The target is an HTH HARE-type domain-containing protein from Rubrobacteraceae, or one domain of it: MDFKTAARLVLEEVGHPLHYGDITEIALESGYLKSAGRTPHNTMRARLSVDVRDNEESPFRQTAPGVYGLKEGGP

The starting binder is an antibody Fv: VH: EVQLVQSGAEVKKPGASVKVSCKASGYTIIFFQMHWVRQAPGQGLEWIGGIFLLIGKLIYRRKFQGRVTMTADTSTSTVYMELSSLRSEDTAVYYCARSFGWSLAYWGQGTLVTVSS VL: DVQVTQSPSSLSASVGDRVTITCRSSQSLLDSDDFSLLSWYLHKPGKAPQLLIYEGSFRESGVPDRFSGSGSGTDFTLTISSLQPEDFATYYCMQSAQDPLTFGQGTKVEIK

Computed backbone of the complex, before any changes:
Amino acid sequence: MDFKTAARLVLEEVGHPLHYGDITEIALESGYLKSAGRTPHNTMRARLSVDVRDNEESPFRQTAPGVYGLKEGGP
Amino acid sequence: EVQLVQSGAEVKKPGASVKVSCKASGYTIIFFQMHWVRQAPGQGLEWIGGIFLLIGKLIYRRKFQGRVTMTADTSTSTVYMELSSLRSEDTAVYYCARSFGWSLAYWGQGTLVTVSS
Amino acid sequence: DVQVTQSPSSLSASVGDRVTITCRSSQSLLDSDDFSLLSWYLHKPGKAPQLLIYEGSFRESGVPDRFSGSGSGTDFTLTISSLQPEDFATYYCMQSAQDPLTFGQGTKVEIK
């Protein structure tokens, strides 16, 4: 699955914000990600940061440098 | 809130073993690394090793290889470090610490282990 | 193994002083992208270490903004812009770019 879907699943399962490095490790070890190149941790950071910055409908929020969680509230 | 609560102080003789516990609350222990760090009197911090429970990965510092064993009990959310063949230079405060990315953000209160003849 | 060396080993300072502690790594600590895998800790006797700075320059939650980290690669600095009474402690850097994780030898900051 893609990085953002994997991140959402990890954050749902863990239930609180995580550093992007921890998100990536959990996603890889859970089998949600198959290594997508040489830098999966940096790819995760890039995908989450760009989504939070550029996507008004992003399910993610940044709570600290490098730390991401899910937005509260829904439709 | 993440909390790490360690077992109490221990006094041991040379050649014995000690097993220190670290009970975690506020998170699910299988998703994070737990590290052990010690400080001997008058010395700095020294990393001992770590465990990542999701895949059973263990990494021990070379000087402790063969004397240290790290285990966990997920049903009690407790991680253990056992150090065998104790020497007087193993007298130290032992800390558990949980990962935060590549840093150690959450620490137990420490467990004094005294090795004396 | 990656060695990290702190300077100075100790210093005496007064409340209000600017304090600078350096950490030098025997190898580059850069992640493949642009972050250095170096963190800074504060340690007082009888208490657990406290994370101050992660990834070279980011302050941990609840850490006052008088603490700042800078540097990259091999040379790193922790700065306390205006020393407070609660800042008298021993400070450690730690590299996490490679196993084993290694700490600097510590810098004791004492009241003058």
């Amino acid at each position: 699955m893609d990085f953002k879907t994997a991140a959402r699943l990890v954050l749902e399962e863990v239930g609180h914000p995580l550093h992007y490095g921890d998100i990536t490790e959990i996603a890889l070890e859970s089998g949600y990600l198959k290594s997508a190149g040489r830098t999966p941790h940096n790819t995760m950071r890039a995908r989450l940061s760009v989504d939070v910055r550029d996507n008004e409908e992003s399910p993610f929020r940044q709570t600290a440098p490098g730390v991401y969680g899910l937005k509260e509230g829904g439709p | 809130e993440v909390q790490l609560v360690q077992s109490g102080a221990e006094v041991k003789k040379p050649g014995a073993s000690v097993k220190v516990s670290c009970k975690a609350s506020g998170y699910t222990i299988i998703f994070f690394q737990m590290h052990w760090v010690r400080q001997a009197p008058g010395q700095g911090l020294e990393w001992i090793g770590g465990i990542f429970l999701l895949i059973g990965k263990l990494i021990y510092r070379r000087k402790f290889q063969g004397r240290v064993t790290m285990t966990a009990d997920t049903s009690t959310s407790t991680v253990y470090m056992e150090l065998s063949s104790l020497r007087s230079e193993d007298t130290a405060v032992y800390y558990c610490a949980r990962s935060f990315g590549w840093s150690l953000a959450y620490w137990g209160q420490g467990t004094l282990v005294t090795v004396s003849s | 193994d990656v060695q990290v060396t702190q300077s100075p080993s100790s210093l005496s300072a007064s409340v209000g002083d600017r304090v600078t502690i350096t950490c030098r790594s025997s190898q580059s600590l850069l992640d493949s992208d642009d972050f250095s895998l170096l963190s800074w800790y504060l340690h007082k006797p009888g208490k657990a270490p406290q994370l101050l700075i992660y990834e070279g320059s980011f302050r941990e939650s609840g850490v006052p903004d008088r603490f700042s980290g800078s540097g990259s690669g091999t040379d790193f600095t922790l700065t306390i812009s205006s020393l407070q009474p609660e800042d008298f402690a021993t400070y450690y850097c730690m590299q996490s770019a490679q196993d084993p994780l290694t700490f600097g030898q510590g810098t004791k900051v004492e009241i003058k």

Binder residues carry H: or L: for the heavy or light chain, target residues have no prefix, and numbering is sequential along each chain. All structures and binding outcomes here are computed, not measured.

The site is largely helical. CDR-H3 sits against H19, Y20, G21, D22, H41 and V67. CDR-H1 covers E13, V14, L18, D22 and I26, while CDR-H2 meets E25 and E29. The light chain reaches H19, N42, R45 and P65. Each trial is compared with the reference, the best design so far, initially the starting binder.

## Trial 1

Swapping S to E at position L:32 and E to P at L:55 appears highly detrimental to predicted binding. The original residues hydrogen-bond to N42 and H19, respectively, and the variant has no reliable pose. Proline cannot replace glutamate's side-chain bond, though either swap could be responsible.

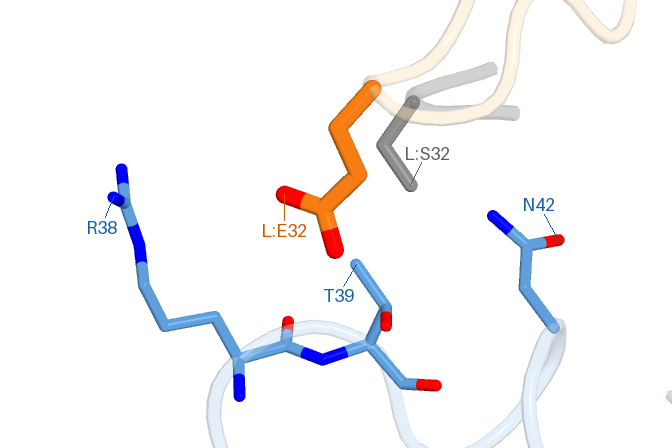
S to E at L:32, overlaid on the reference pose, with the old side chain gray, the new one orange, and target R38, T39 and N42 blue. The close-ups each come from a single predicted structure, whose polar contacts are dashed; a bond that most other predictions lack is treated as absent in the text.

## Trial 2

With F to K at position H:32, G to R at H:101 and Y to V at L:54, the binder is expected to grip far more loosely. In the reference, H:F32 rests on L18 and D22, the H:G101 backbone bonds to D22, and L:Y54 holds P65. The variant cannot be placed confidently, perhaps because long, charged side chains fit poorly here.

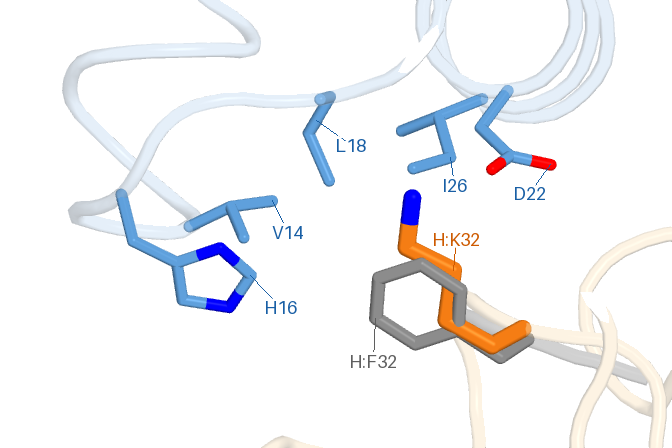
F to K at H:32, overlaid on the reference pose near H16, L18 and D22.

## Trial 3

Consider F to R at position H:100, S to F at L:32 and Y to P at L:54. Predicted affinity is sharply lowered. The swaps remove the ring against H19 and V67, the hydroxyl bonded to N42, and the tyrosine on P65. No dependable complex emerges to show which loss matters.

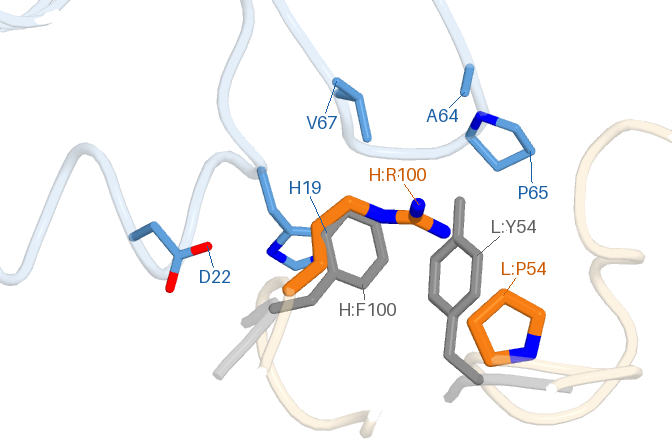
F to R at H:100 and Y to P at L:54, with H19, P65 and V67.

## Trial 4

Swapping F to Y at position H:31 and I to P at H:55 makes modelled binding far superior, and this variant becomes the reference. H:Y31 keeps V14 and I26 but not E13, H:P55 still meets E29, and H:L54 gains I26. The loops may settle better around I26, but neither swap can take sole credit.

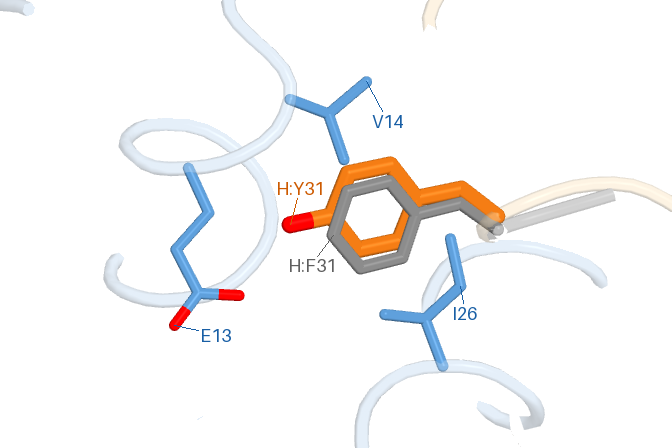
F to Y at H:31, beside E13, V14 and I26.

## Trial 5

Introducing S to W at position H:99, G to Y at H:101 and F to M at L:35 greatly decreases predicted affinity. Beforehand, H:S99 grazes D22, H:G101 bonds to it through the backbone, and L:F35 lies against R45. Two bulky rings may crowd D22, although there is no trustworthy pose to confirm this.

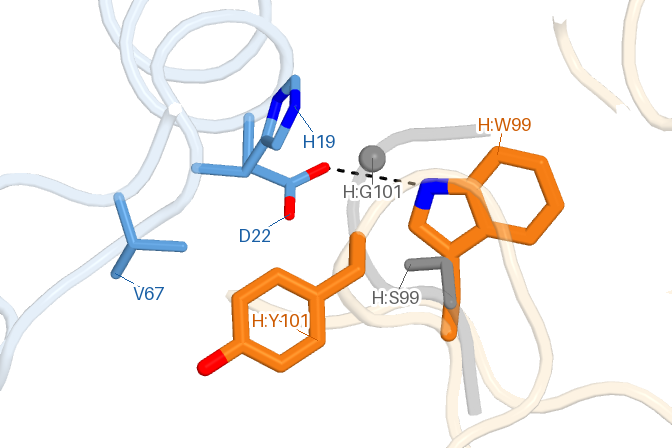
G to Y at H:101 and S to W at H:99, with H19, D22 and V67.

## Trial 6

Swapping Y to L at position H:31 and P to L at H:55 makes computed binding much weaker. H:L31 keeps I26 but loses V14, while H:L55 stays on E29. H:F32 also loses H16 and H:L54 loses I26, suggesting that packing loosens across both loops.

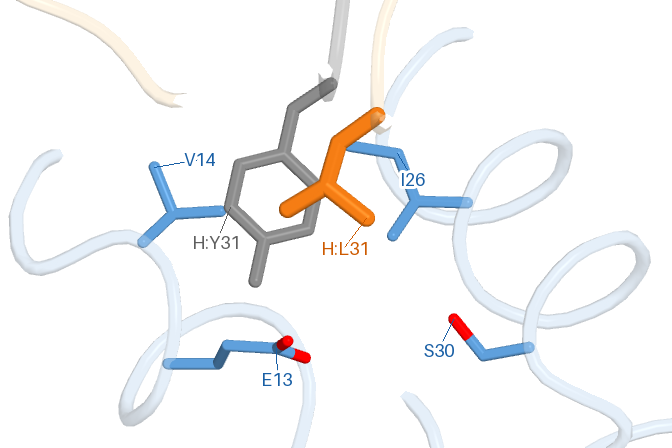
Y to L at H:31, near V14 and I26.

## Trial 7

Together, Y to R at position H:31, P to Q at H:55 and W to H at H:102 appear very damaging to predicted binding. H:R31 loses V14, and H:H102 only brushes H19 and Y20, where tryptophan covers both plus G21 and H41. H:Q55 gains a hydrogen bond to E25, but neighbouring binder residues lose packing on H16, E25 and I26.

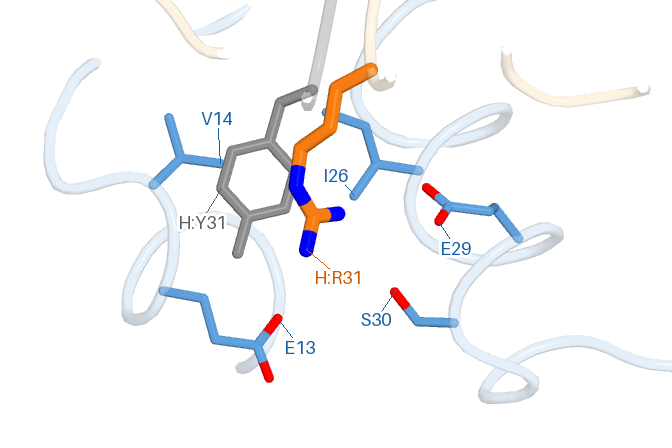
Y to R at H:31, with E13, V14, I26 and E29.

## Trial 8

Once W to L at position H:102 is made, the binder is predicted to hold the target far more loosely. No convincing pose remains. This lone swap suggests that the surface formed by H19, Y20, G21 and H41 needs a flat, hydrophobic ring, which branched leucine cannot supply.

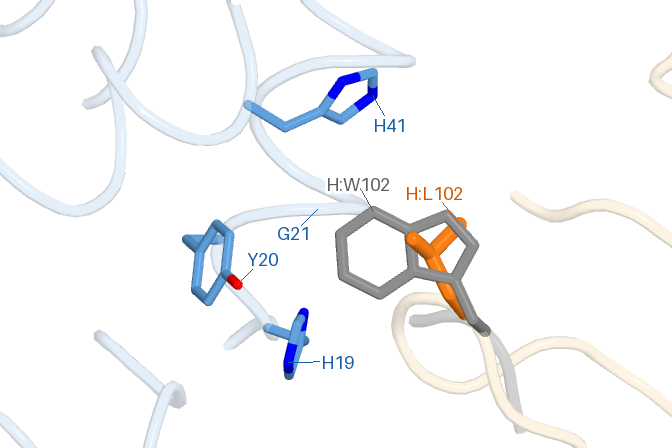
W to L at H:102, with H19, Y20, G21 and H41.

## Trial 9

Take L to K at position H:54 with Y to F at L:54. Computed affinity falls steeply, and the binder's placement becomes uncertain. Lysine puts a charge where leucine touches I26 and E29, and phenylalanine lacks the hydroxyl that presumably bonds to the P65 backbone. Either could explain the drop.

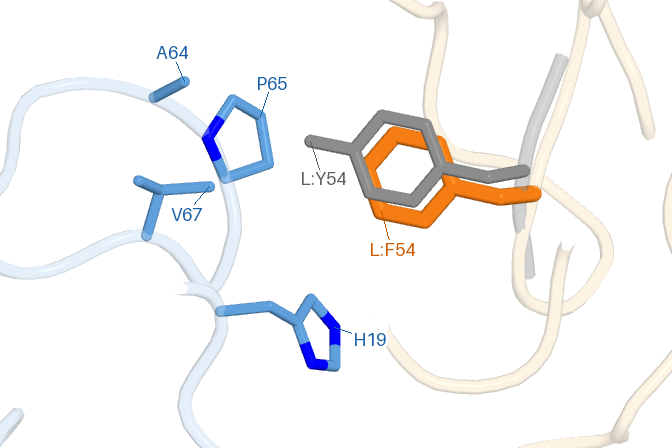
Y to F at L:54, near A64, P65 and V67.

## Trial 10

Swapping Y to F at position H:31 and L to Y at H:54 leaves predicted binding far inferior to the reference. H:F31 keeps V14 and I26 and regains E13, whereas H:Y54 keeps E29 but loses I26. The cost may lie in that lost hydrophobic contact, the missing H:31 hydroxyl, or both.

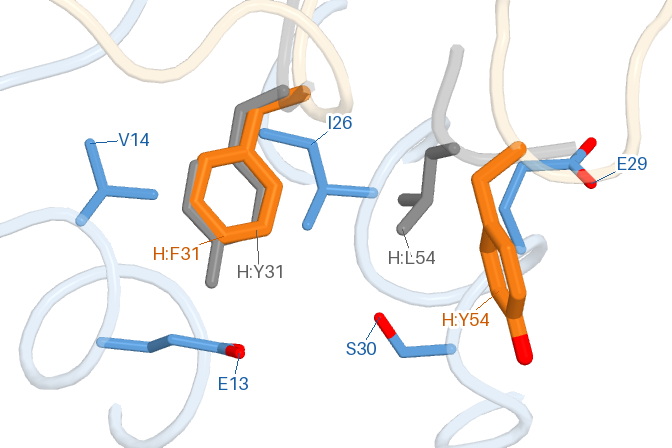
Y to F at H:31 and L to Y at H:54, with V14, I26 and E29.

## Trial 11

Introducing P to S at position H:55 increases predicted affinity, and the swap is carried forward. Both residues lie against E29, so the contacts do not explain the gain. A small polar residue may suit this acidic neighbour, or let the loop relax.

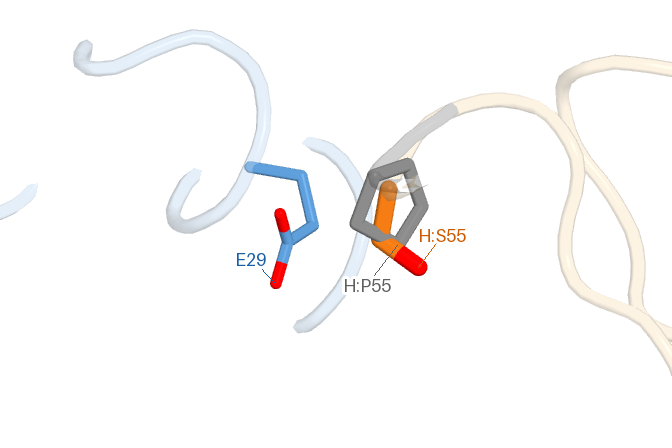
P to S at H:55, beside E29.

## Trial 12

Swapping L to Y at position H:54, E to A at L:55 and F to Y at L:58 makes modelled binding much weaker. Alanine cannot keep glutamate's bond to H19, and the other swaps alter side chains resting on I26, E29 and P65. The variant has no credible pose, and the effects cannot be separated.

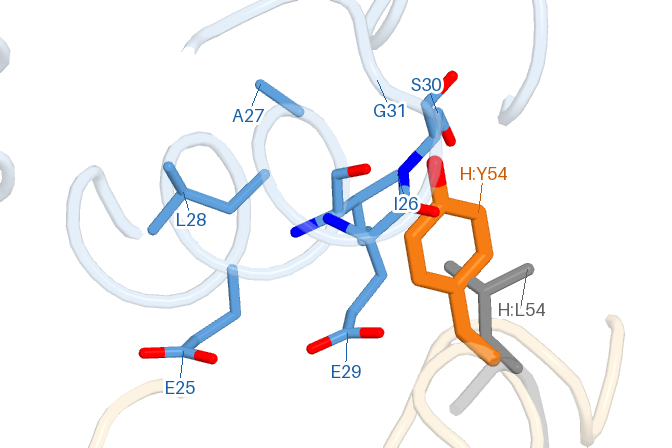
L to Y at H:54, overlaid on the reference pose near E25, I26, E29 and S30.

## Trial 13

Swapping S to L at position L:32 and F to L at L:35 appears inconsequential for predicted binding, so the reference stays. L:S32 has no stable contact in this reference, whereas L:L32 reaches T39. L:L35 keeps R45, and L:D33 gains a hydrogen bond to N42. This edge seems tolerant, with added contacts bringing no net benefit.

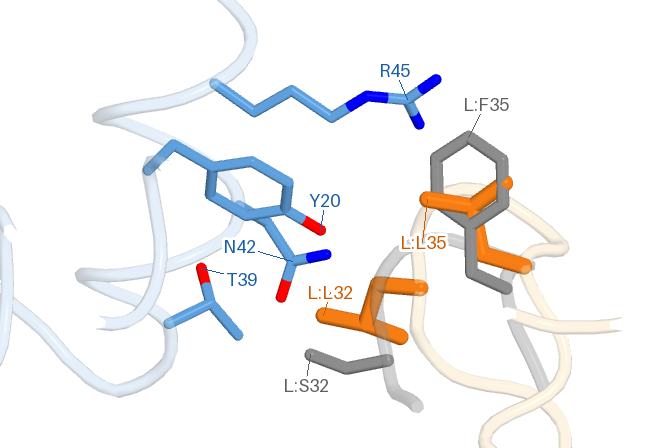
F to L at L:35 and S to L at L:32, with T39, N42 and R45.

## Trial 14

With L to K at position H:54 and D to Q at L:33, the binder is expected to grip more loosely. H:K54 keeps E29 but trades I26 for S30, and H:S55 loses E29. Neither residue at L:33 engages the target consistently, which points tentatively to CDR-H2 as the cause.

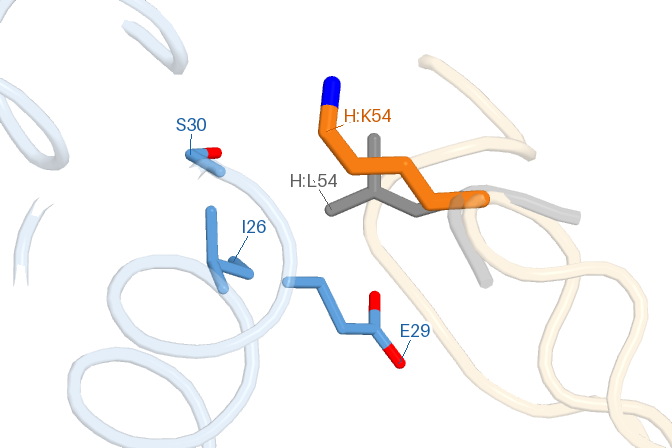
L to K at H:54, with I26, E29 and S30.

## Trial 15

Consider F to H at position H:100. Predicted affinity is lowered. Phenylalanine sits against H19 and V67, while histidine only skims these and D22. The smaller, more polar ring probably fills this spot less well.

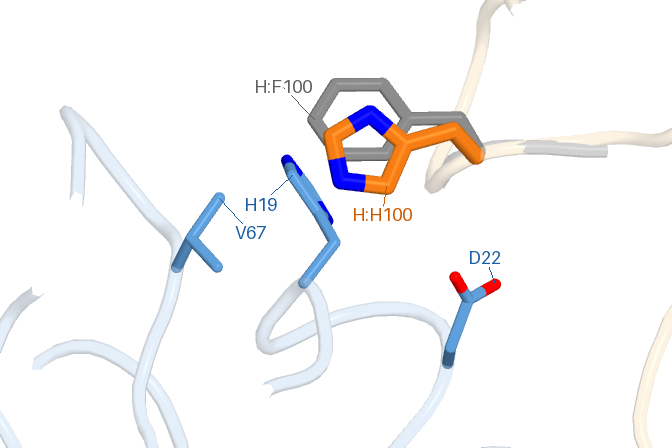
F to H at H:100, near H19, D22 and V67.

## Trial 16

Swapping W to F at position H:102 and D to F at L:31 leaves modelled binding on par with the reference, which is retained. H:F102 preserves tryptophan's contacts with H19, Y20, G21 and H41, so a benzene ring seems sufficient. L:F31 meets H41 and N42, where aspartate has no lasting contact, and could be offsetting a cost at H:102.

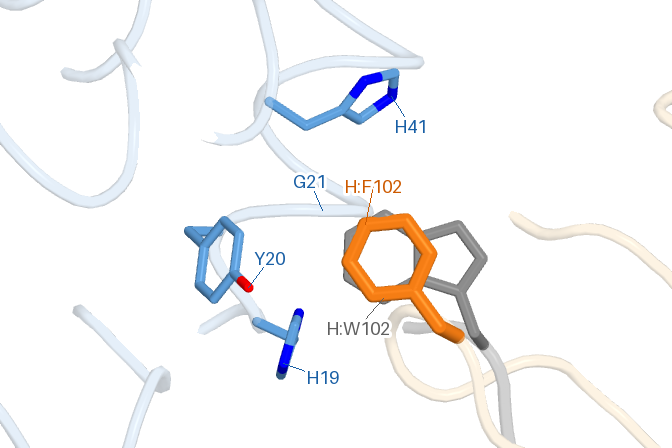
W to F at H:102, with H19, Y20, G21 and H41.

## Trial 17

Introducing S to N at position H:99, W to F at H:102 and D to L at L:31 increases predicted affinity, and all three enter the reference. H:N99 hydrogen-bonds to D22, which the shorter serine scarcely reaches. H:F102 keeps tryptophan's partners, L:L31 adds packing against Y20 and N42, and L:E55 now touches and bonds to Y20. Closer engagement of D22 and Y20 plausibly explains the joint gain.

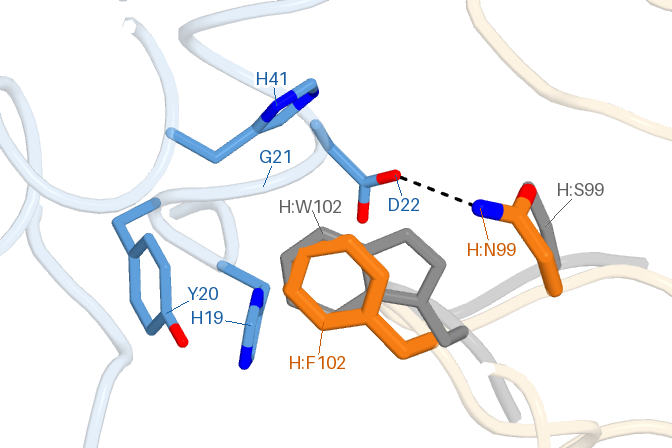
W to F at H:102 and S to N at H:99, with H19, Y20, D22 and H41.

## Trial 18

Swapping S to G at position H:55 and L to R at L:30 makes computed binding essentially no different, and neither is kept. Glycine gives up most of serine's contact with E29, while H:F52 picks that residue up, perhaps compensating. L:30 makes no persistent contact before or after.

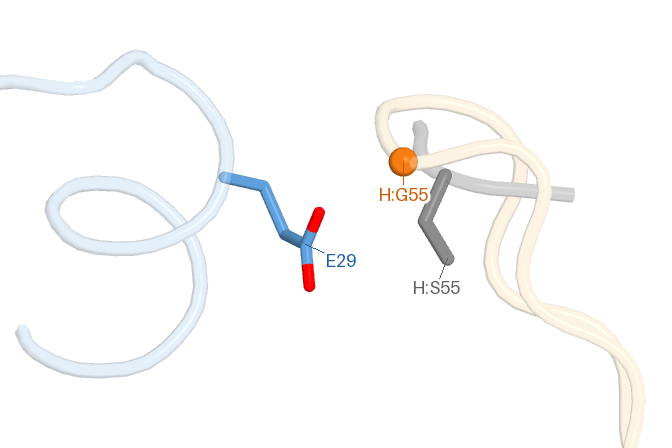
S to G at H:55, beside E29.

## The best design

The trial 17 variant ranks highest, with predicted binding far above the start: VH: EVQLVQSGAEVKKPGASVKVSCKASGYTIIYFQMHWVRQAPGQGLEWIGGIFLLSGKLIYRRKFQGRVTMTADTSTSTVYMELSSLRSEDTAVYYCARNFGFSLAYWGQGTLVTVSS VL: DVQVTQSPSSLSASVGDRVTITCRSSQSLLLSDDFSLLSWYLHKPGKAPQLLIYEGSFRESGVPDRFSGSGSGTDFTLTISSLQPEDFATYYCMQSAQDPLTFGQGTKVEIK

It carries H:Y31, H:S55, H:N99, H:F102 and L:L31. Its interface is modelled confidently, with H:Y31 also hydrogen-bonding to E13.

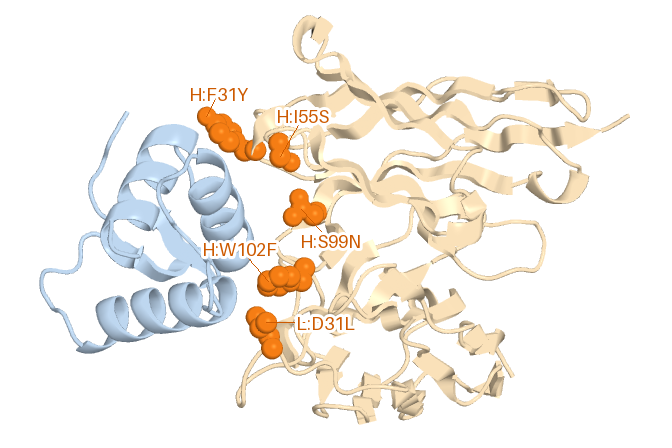
The final complex, target pale blue and binder pale orange, with side chains that differ from the start as orange spheres.

## What the target wants

The predictions favor hydrophobic aromatic rings around H19: phenylalanine at H:100 and phenylalanine or tryptophan at H:102. Histidine at H:100 and leucine at H:102 each weaken predicted binding on their own. Beside D22, the preferred arrangement is compact and polar, with asparagine at H:99 and glycine's backbone at H:101.

Around V14, L18 and I26, the models favor H:Y31, H:F32 and H:L54, though that evidence comes from combined swaps. A small residue such as serine suits H:55 beside E29.

On the light chain, the better-ranked designs keep L:Y54 bonded to the P65 backbone and retain L:E55, the partner of H19. CDR-L1 looks more permissive, accepting leucine at L:31, L:32 and L:35. The combined swaps argue against bulk at H:99 or H:101, lysine or tyrosine at H:54, and positive charge in place of hydrophobic packing, even next to the target's acidic residues.